How does a small helical protein hold a surface that mixes exposed aromatic rings and prolines with charged side chains? It has to cover the oily patches without stranding a charge away from water or a partner. Our target is the bacterial nucleoside diphosphate kinase regulator, and our binder has 78 residues. Every structure and binding outcome here comes from prediction rather than measurement.

Target sequence: MKTDTRTIYVTESDKAKLEDLFDYVSNVWKRDQRYLDALRQELERAEVVAAADIPPDVITMNSQVRVRDLDSGDITVYTLVFPRDADFSRNRISILAPIGTALLGSRVRDIIEWKVPAGTRRLKVESVLYQPEAAEQESNSSGAHHRRSIYQAA

Starting binder: MTRREFKRELKFLKRAIKKDPELAKFMKDNGYPDVDDLERAFESDDEISEEEFEELAAQLGLMLFGLYEFLEERRRRQ

Here is the predicted structure of the unmutated complex.
């Protein structure tokens, strides 16, 4: 579960796509959507910024991130995607899954948490391996070489 | 959702996960609740409050939606 004090950064394009997604889910799934409602509320408070103004260590849609499970010590690389791009065998996880909703807007060194019946799951964000906004900024700049996707299996 | 419907859907979900190792891995890797933990919380010694039940029902609903997404992704890959 994300804290209510966290402000996420999002491009106008991604905010619009996320809002469209939430509307679609509300139309096709009539059950309790408590987790989506929390994310929707955070998105309403999100700081909408140009892609160039998103800090490069923030997890955005289509970012690839390395995380550590603080209970097991396991390290996993996820790519955060919209549902139609999900691929479970390659850890391309939907924004609608619990880990997906917890990752969006988090930054390197953050510990993300969500409740489950047995307690609280906790993952540490160790690095952002690829952020689309940073990759675009790098291609437009003659200077700094930011971390971006070195590999992309697709 | 009634408590009777909760029991029925939980039993269905438990069977689905037991029969399908890919689904079990998906639920674990994507952060969904463990079905056994959910069942244990529902079957505590004290009768759970309506508020506690509503939370468990929301978590079961989330898992059922996850199952729907899992099956849709599998279908797109076929």
């Amino acid at each position: 579960m994300k804290t209510d004090t966290r402000t996420i950064y999002v491009t106008e394009s991604d905010k619009a796509k996320l809002e469209d997604l939430f509307d679609y889910v509300s139309n096709v799934w009539k059950r309790d959507q408590r987790y989506l409602d929390a994310l929707r509320q955070e998105l309403e408070r999100a700081e909408v910024v140009a892609a160039a103004d998103i800090p490069p260590d923030v997890i955005t849609m289509n970012s690839q991130v390395r995380v550590r499970d603080l209970d097991s010590g396991d390290i996993t690389v996820y790519t955060l995607v919209f549902p139609r791009d999900a691929d479970f065998s390659r850890n391309r996880i939907s924004i609608l899954a619990p880990i997906g909703t917890a990752l969006l807007g988090s930054r390197v060194r953050d510990i993300i948490e969500w409740k489950v019946p047995a307690g609280t799951r906790r993952l540490k964000v160790e690095s952002v391996l690829y952020q689309p906004e940073a990759a675009e900024q790098e291609s437009n700049s003659s200077g700094a070489h930011h971390r971006r996707s070195i590999y992309q299996a697709a | 959702m009634t408590r009777r419907e909760f029991k029925r859907e939980l039993k269905f979900l438990k069977r689905a996960i037991k029969k399908d190792p890919e689904l079990a891995k998906f639920m674990k890797d994507n952060g969904y609740p463990d079905v056994d933990d959910l069942e244990r919380a529902f079957e505590s010694d004290d009768e759970i409050s309506e508020e506690e039940f509503e939370e468990l029902a929301a978590q079961l609903g989330l898992m059922l939606f996850g199952l729907y997404e899992f099956l849709e992704e599998r279908r797109r890959r076929q």

Substitutions are always in the binder, and the residues they contact belong to the target. Each trial is compared with the working design, the best so far.

## Trial 1: Helix 4

The binder's Glu54 grazes the target's Arg34, and Gln59 rests on Pro117. What verdict would you give Glu54→Asp + Gln59→Tyr? Favourable; predicted binding goes up. Asp54 forms a salt bridge with Arg34, replacing one from the binder's Glu55, while Tyr59 lies along Lys115, Val116 and Pro117. Either the relocated charge pair or the broad ring could be responsible. Both enter the working design.

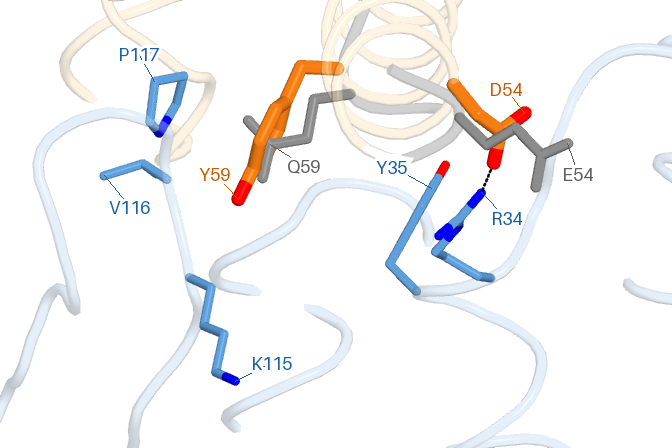
Gln59→Tyr + Glu54→Asp near the target's Arg34, Lys115 and Pro117, with old side chains gray, new ones orange and target residues blue. These views use one predicted model apiece and draw its polar contacts as dashes; the discussion ignores those that don't recur across predictions.

## Trial 2: Smaller side chains

Asn30 touches the target's Ile93 and Ala97 and shares a backbone hydrogen bond with Ile99; Ala58 meets Arg34. What does Asn30→Ser + Ala58→Gly do to binding? Nothing notable; predicted binding holds steady. Some packing disappears, but Ser30 retains the backbone bond, which may matter more. Neither is kept.

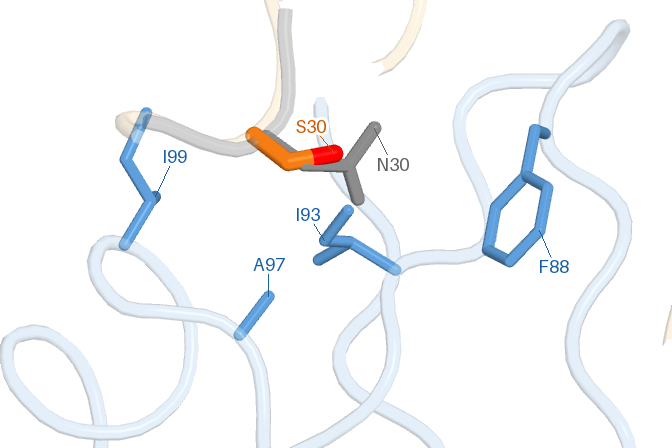
Asn30→Ser beside the target's Ile93, Ala97 and Ile99.

## Trial 3: Acidic replacements

Asp37 contacts the target's Ala118, Leu64 Trp29, Glu69 Ser94 and Leu96, and Glu73 the Ala86–Phe88 loop. In which direction does Asp37→Glu + Leu64→Glu + Glu69→Asp + Glu73→Asp push binding? Sharply downward, in the prediction. Glu64 gains a salt bridge with Arg31 and Glu37 reaches Pro117, but both shortened acids withdraw from their partners. That lost reach may outweigh the gains, and we discard the set.

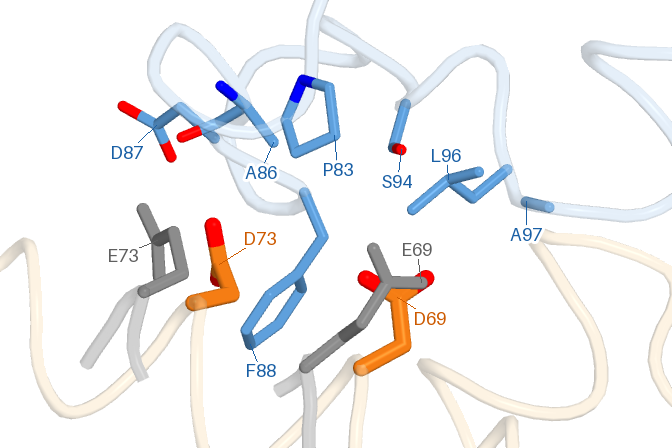
Glu73→Asp + Glu69→Asp near the target's Ala86, Phe88, Ser94 and Leu96.

## Trial 4: Helices 1 and 4

Neither Ala16 nor Leu71 has a lasting contact with the target. True or false: Ala16→Glu + Leu71→Glu would boost affinity. False; computed affinity stays level. The glutamates find no partners either, which probably explains the indifference. The working design stands.

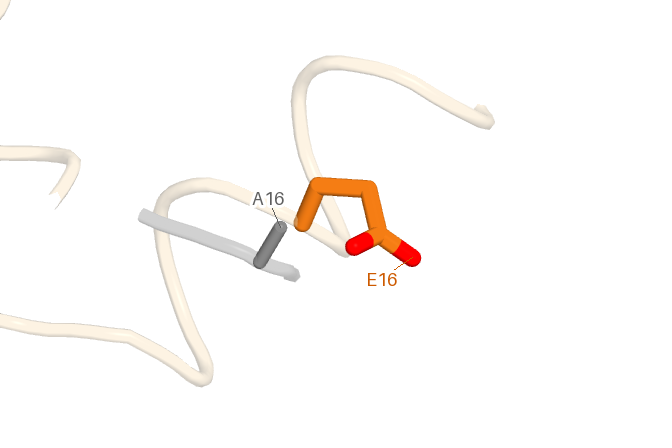
Ala16→Glu, with no target residue close enough to draw.

## Trial 5: An acid and a ring

Glu9 pairs with the target's Arg31, and Asn30 still meets Ile93, Ala97 and Ile99. What happens to binding in the Glu9→Asp + Asn30→Phe variant? It is expected to stay put. Asp9 keeps the salt bridge and Phe30 adds Tyr78, Phe88 and Asn91, while the binder's Asp54 trades its salt bridge for a backbone hydrogen bond. More contact need not mean a better design, and neither substitution is retained.

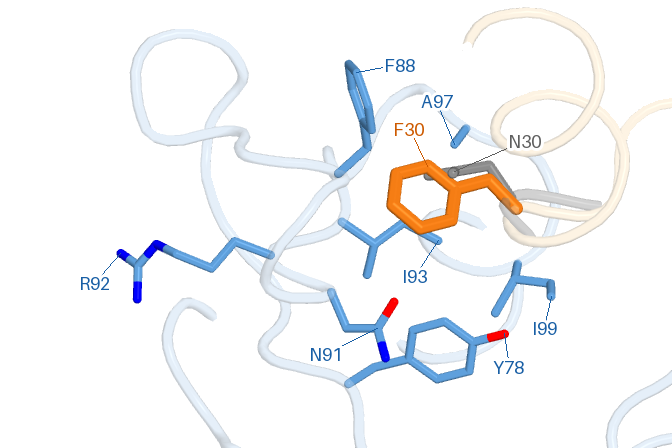
Asn30→Phe among the target's Tyr78, Phe88, Asn91 and Ile93.

## Trial 6: Around the loop and helix 4

Asp29 hydrogen-bonds through its backbone to the target's Tyr78, Tyr32 covers Ala97 and Pro98, Ala58 meets Arg34, and Ala57 has no regular partner. Would you estimate that Asp29→Val + Tyr32→Phe + Ala57→Ser + Ala58→Gly strengthens, weakens or preserves binding? Strengthens, by this computed estimate. Val29 keeps the bond and adds Phe88, Phe32 holds the same patch, and Ser57 and Gly58 only brush Arg34. Shedding a charge and a hydroxyl beside nonpolar surface plausibly helps, though no substitution is isolated. All four join the working design.

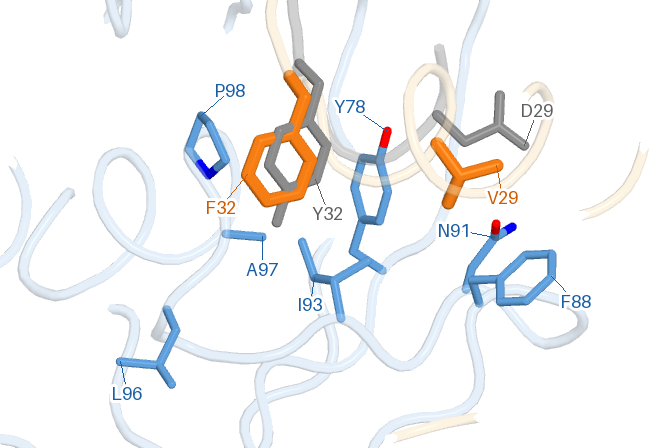
Asp29→Val + Tyr32→Phe near the target's Tyr78, Phe88, Ala97 and Pro98.

## Trial 7: A lysine and two tyrosines

Lys25 leans on the target's Phe88, Tyr59 on Lys115–Pro117, and Tyr68 on Val28 and Trp29. What is your verdict on Lys25→Arg + Tyr59→Phe + Tyr68→Glu? Neutral; modelled binding is flat. Arg25 adds Ser89, Glu68 largely lets go, and Phe59 matches the tyrosine's contacts, suggesting that the hydroxyl is dispensable. We keep none.

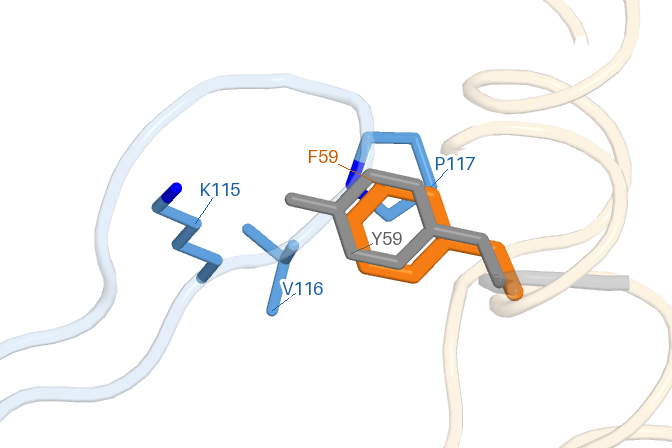
Tyr59→Phe along the target's Lys115, Val116 and Pro117.

## Trial 8: Positions 9, 31 and 64

Glu9 pairs with the target's Arg31, Leu64 touches Trp29, and the binder's Gly31 skims Pro98, Ile99, Trp114 and Arg121. What does Glu9→Phe + Gly31→Asn + Leu64→Gln do to binding? It greatly weakens predicted binding. No reliable placement of the binder emerges, so contacts cannot explain this. Perhaps the loop needs glycine's small size or flexibility. The set is dropped.

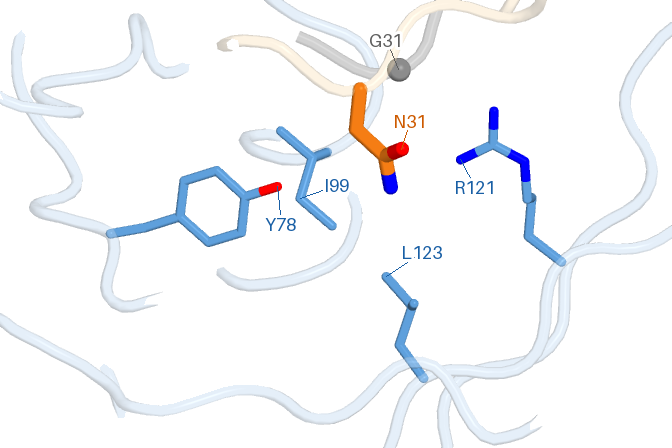
Gly31→Asn near the target's Tyr78, Ile99 and Arg121.

## Trial 9: Three acids and a leucine

Glu9 and Asp54 pair with the target's Arg31 and Arg34, Leu62 touches Tyr35 and Pro98, and Glu73 hydrogen-bonds to the backbone of Asp87 and Phe88. Which way does Glu9→Gln + Asp54→Asn + Leu62→Ile + Glu73→Leu push binding? Downward, as modelled. Both salt bridges go, although Asn54 still hydrogen-bonds to Arg34. Ile62 loses Pro98, and leucine at 73 cannot accept the loop's hydrogen bonds. The polar losses may add up; nothing is carried forward.

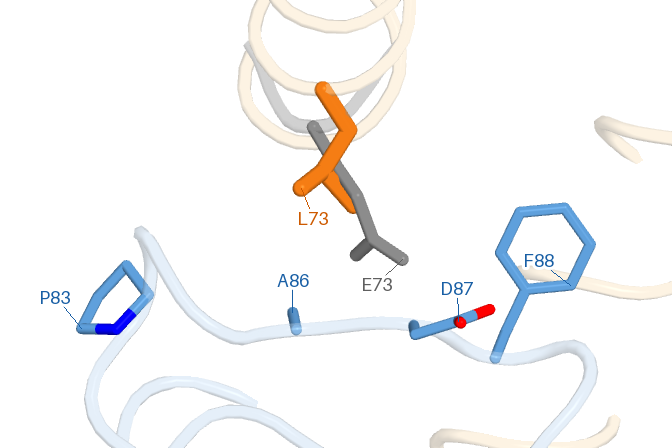
Glu73→Leu beside the target's Ala86, Asp87 and Phe88.

## Trial 10: Moving charges

Again Glu9 holds the target's Arg31, Leu64 meets Trp29, and Asn30 lies by Ile93, Ala97 and Ile99. True or false: Glu9→Met + Asn30→Asp + Leu64→Asp would raise affinity. False; predicted affinity stays level. Asp30 preserves the old contacts, and Asp64 takes over the salt bridge that Met9 cannot make, a possible compensation. The working design is unchanged.

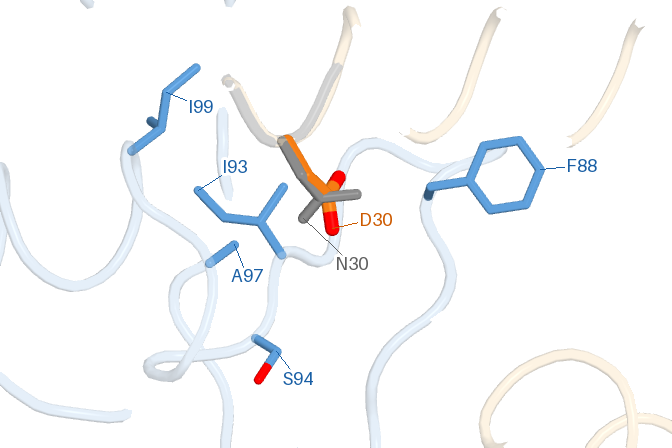
Asn30→Asp near the target's Ile93, Ala97 and Ile99.

## Trial 11: Helices 3 and 4

Leu38 touches the target's Pro117, Asp54 Arg34, Tyr68 Val28 and Trp29, and Glu73 the Ala86–Phe88 loop. What becomes of binding with Leu38→Phe + Asp54→Leu + Tyr68→Arg + Glu73→Leu? It is predicted to fall steeply. Phe38 and Arg68 keep their partners, but the leucines forfeit the Arg34 salt bridge and the loop hydrogen bonds. The echo of trial 9 casts suspicion on removing these acids. We reject the set.

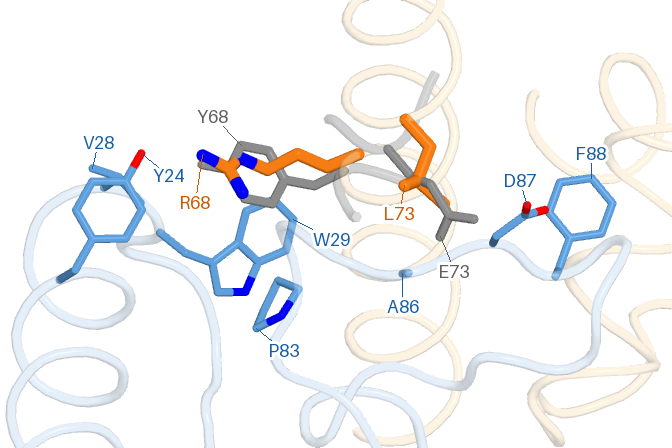
Glu73→Leu + Tyr68→Arg near the target's Asp87, Phe88, Val28 and Trp29.

## Trial 12: Nonpolar exchanges

Phe26 meets the target's Phe88, Phe32 Ala97 and Pro98, and Leu64 Trp29; Phe65 nestles among Val25, Trp29, Tyr35 and Leu96. What is your best estimate for Phe26→Met + Phe32→Leu + Leu64→Ile + Phe65→Leu? It weakens binding greatly, by this prediction. Met26 and Ile64 retain their partners, but Leu32 loses Ala97 and Leu65 holds only Trp29. Oiliness alone seems unable to replace a ring's breadth, and none is adopted.

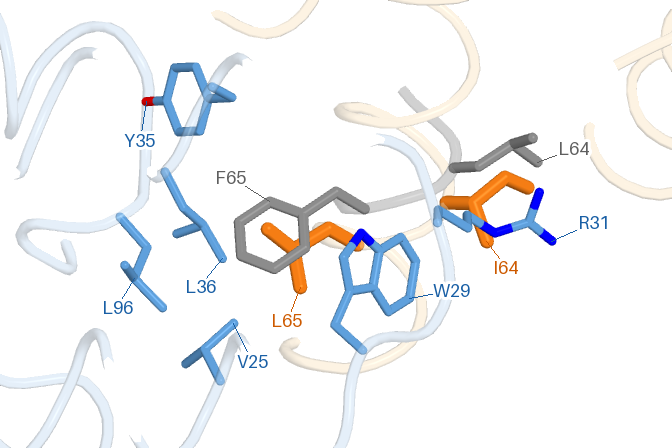
Phe65→Leu + Leu64→Ile near the target's Val25, Trp29, Tyr35 and Leu96.

## Trial 13: Positions 29, 73 and 76

The binder's Val29 contacts the target's Tyr78 and Phe88, Glu73 bonds to the Asp87–Phe88 backbone, and Arg76 bonds to Pro83's backbone while lying against Arg84. How would you judge Val29→Ser + Glu73→Tyr + Arg76→Gln? Unfavourable; computed binding goes down. Ser29 and Tyr73 still touch Phe88, but all three positions lose their hydrogen bonds, a likely cost. The working design stays.

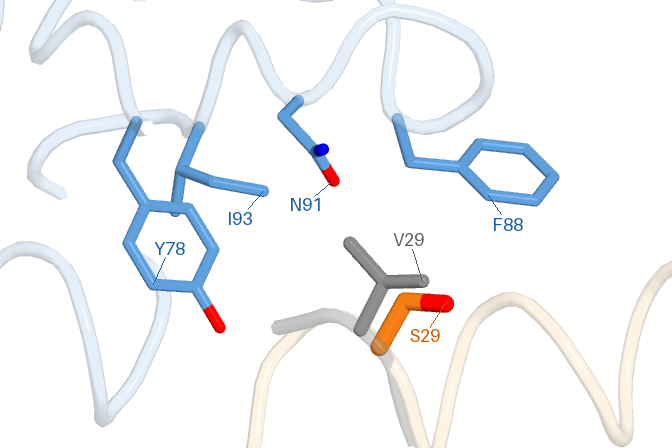
Val29→Ser near the target's Tyr78 and Phe88.

## Trial 14: Across three helices

Phe26 contacts the target's Phe88, Asp37 meets Ala118, and Gly58 sits lightly by Arg34. What does Phe26→Val + Asp37→Leu + Gly58→Gln do to binding? It weakens modelled binding severely. Gln58 presses against Arg34, while Leu37 scarcely reaches the target. Val26 still meets Phe88, but the binder's Lys25 and Val29 no longer do, so the ring may have supported its neighbours. These are set aside.

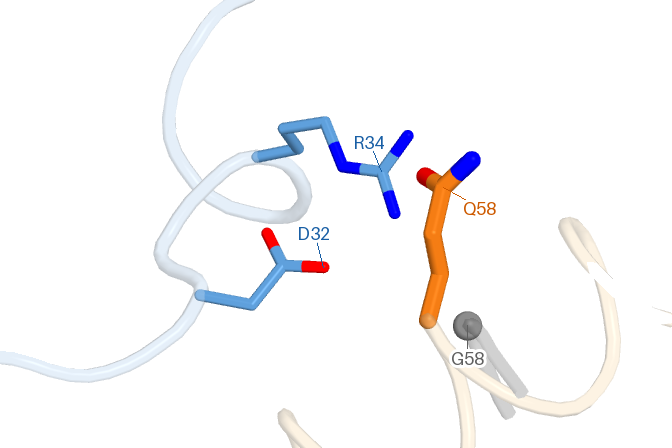
Gly58→Gln beside the target's Asp32 and Arg34.

## Trial 15: Four contact positions

Phe32 and Leu62 share the target's Pro98, also touching Ala97 and Tyr35 respectively; Asp37 meets Ala118, and Asp54 holds Arg34. In which direction does Phe32→Ser + Asp37→Met + Asp54→Glu + Leu62→Lys move binding? Far downward, by prediction. The modelled complex is too uncertain to read contacts from. Removing a ring and adding a charge at the same nonpolar patch is one possible cause. We keep none.

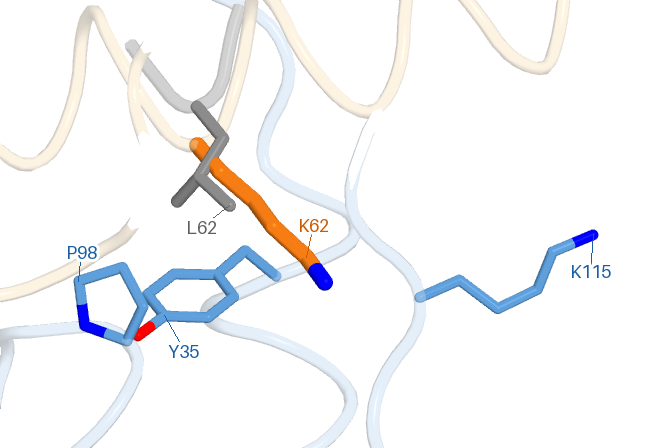
Leu62→Lys near the target's Tyr35, Pro98 and Lys115.

## Trial 16: Helices 2 and 4

Glu22 touches the target's Phe88, Ser57 skirts Asp32 and Arg34, Leu62 meets Tyr35 and Pro98, and Arg76 holds Pro83 and Arg84. True or false: Glu22→Tyr + Ser57→Lys + Leu62→Ser + Arg76→Trp would boost affinity. False; modelled affinity stays level. Tyr22 and Lys57 keep similar contacts, while Ser62 loses Pro98 and Trp76 loses the Pro83 hydrogen bond. Those contacts may be expendable, or the new rings may compensate. Nothing is retained.

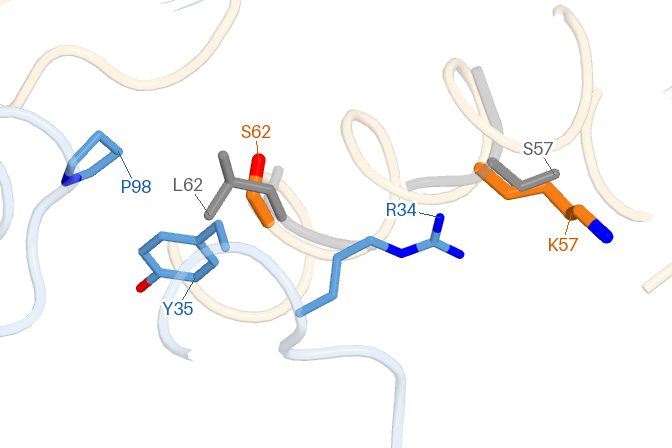
Leu62→Ser + Ser57→Lys near the target's Arg34, Tyr35 and Pro98.

## Trial 17: Positions 32 and 77

Phe32 spans the target's Ala97 and Pro98, while Arg77 has no persistent partner. What happens to binding in the Phe32→Leu + Arg77→Pro variant? It likely goes down, according to the prediction. Leu32 again misses Ala97, and the binder's Val29 loses its bond to Tyr78. The ring may brace this region, although proline could also disturb the helix end. Both are discarded.

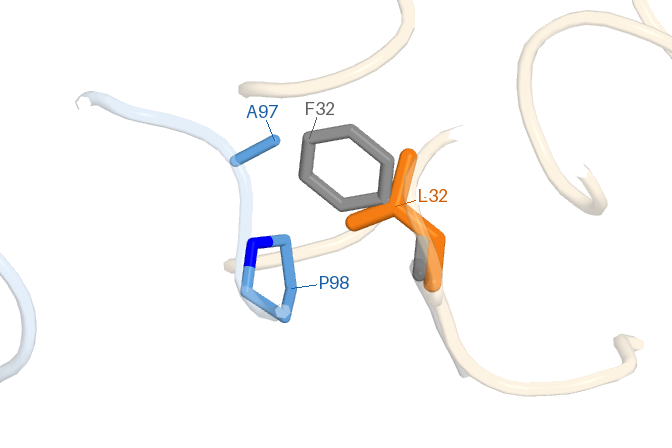
Phe32→Leu beside the target's Ala97 and Pro98.

## Trial 18: Positions 30, 44 and 69

Asn30 contacts the target's Ile93, Ala97 and Ile99, Ser44 has no steady partner, and Glu69 now only grazes Pro83, Ser94 and Leu96. Does Asn30→Ser + Ser44→Ala + Glu69→Leu strengthen, weaken or preserve binding? Strengthens, by this computed estimate. Ser30 keeps just the backbone bond, Ala44 stays clear, and Leu69 settles against Leu96. Elsewhere, the binder's Phe65 reaches Leu36 and Ser57 bonds to Arg34. Replacing a loosely engaged acid with nonpolar contact is an appealing explanation, but it is not tested alone. All three enter the working design.

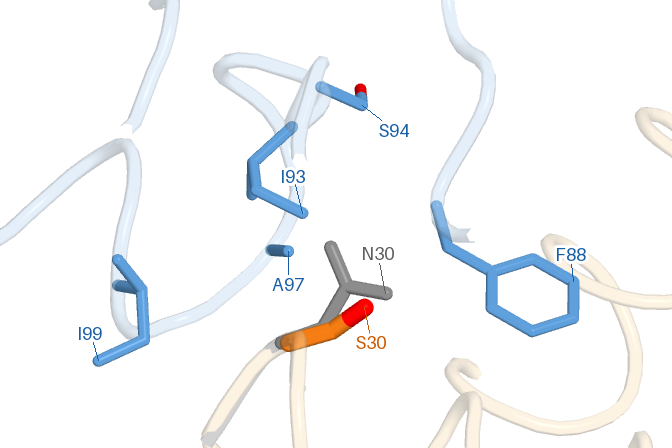
Asn30→Ser near the target's Ile93, Ala97 and Ile99.

## Trial 19: Positions 38, 62 and 73

Leu38 touches the target's Pro117, Leu62 meets Tyr35 and Pro98, and Glu73 bonds to the Asp87–Phe88 backbone. What verdict would you give Leu38→Phe + Leu62→Asn + Glu73→Asn? Strongly unfavourable; predicted binding goes down. Phe38 keeps Pro117, Asn62 loses Pro98, and Asn73 bonds to Ala86 instead. Since trial 16 tolerated the Pro98 loss, position 73 is a likelier suspect, though Phe38 has also appeared in a large decline before. None is kept.

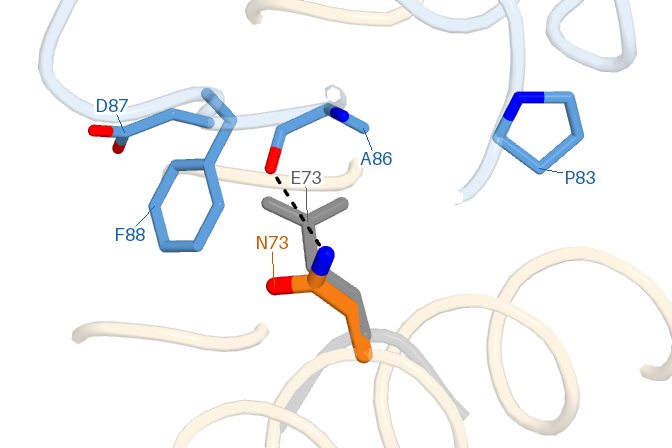
Glu73→Asn beside the target's Ala86, Asp87 and Phe88.

## What the target asks of a binder

The best design is that of trial 18, which also carries the substitutions of trials 1 and 6. Its modelled interface is confident, and its predicted binding is far better than the starting binder's.

Final binder: MTRREFKRELKFLKRAIKKDPELAKFMKVSGFPDVDDLERAFEADDEISEEEFDELSGYLGLMLFGLYLFLEERRRRQ

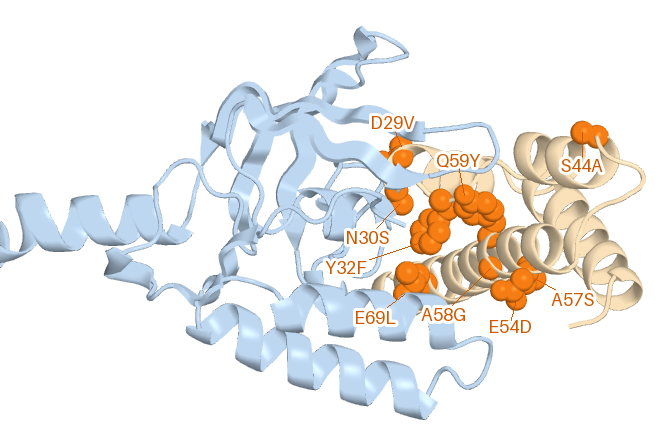
The whole final complex, with the target pale blue, the binder pale orange and side chains that differ from the start as orange spheres.

The predictions favor broad rings on the binder: Phe26 against the target's Phe88, Phe32 over Ala97 and Pro98, tyrosine or phenylalanine at 59 along Lys115–Pro117, and Phe65 among Val25, Trp29, Tyr35, Leu36 and Leu96. They also favor nonpolar Val29, with its backbone bond to Tyr78, and Leu69 against Leu96.

Among polar contacts, they favor Asp54 paired with the target's Arg34 and Glu73 reaching the Asp87–Phe88 backbone, despite Asp87's like charge. Position 30 accepts varied side chains, perhaps because its bond to Ile99 uses the backbone.

Since substitutions came in groups, the cautions are inferences: avoid shrinking the rings at 26, 32 and 65, replacing Asp37, Asp54 or Glu73, and enlarging Gly31, Leu38 or Gly58.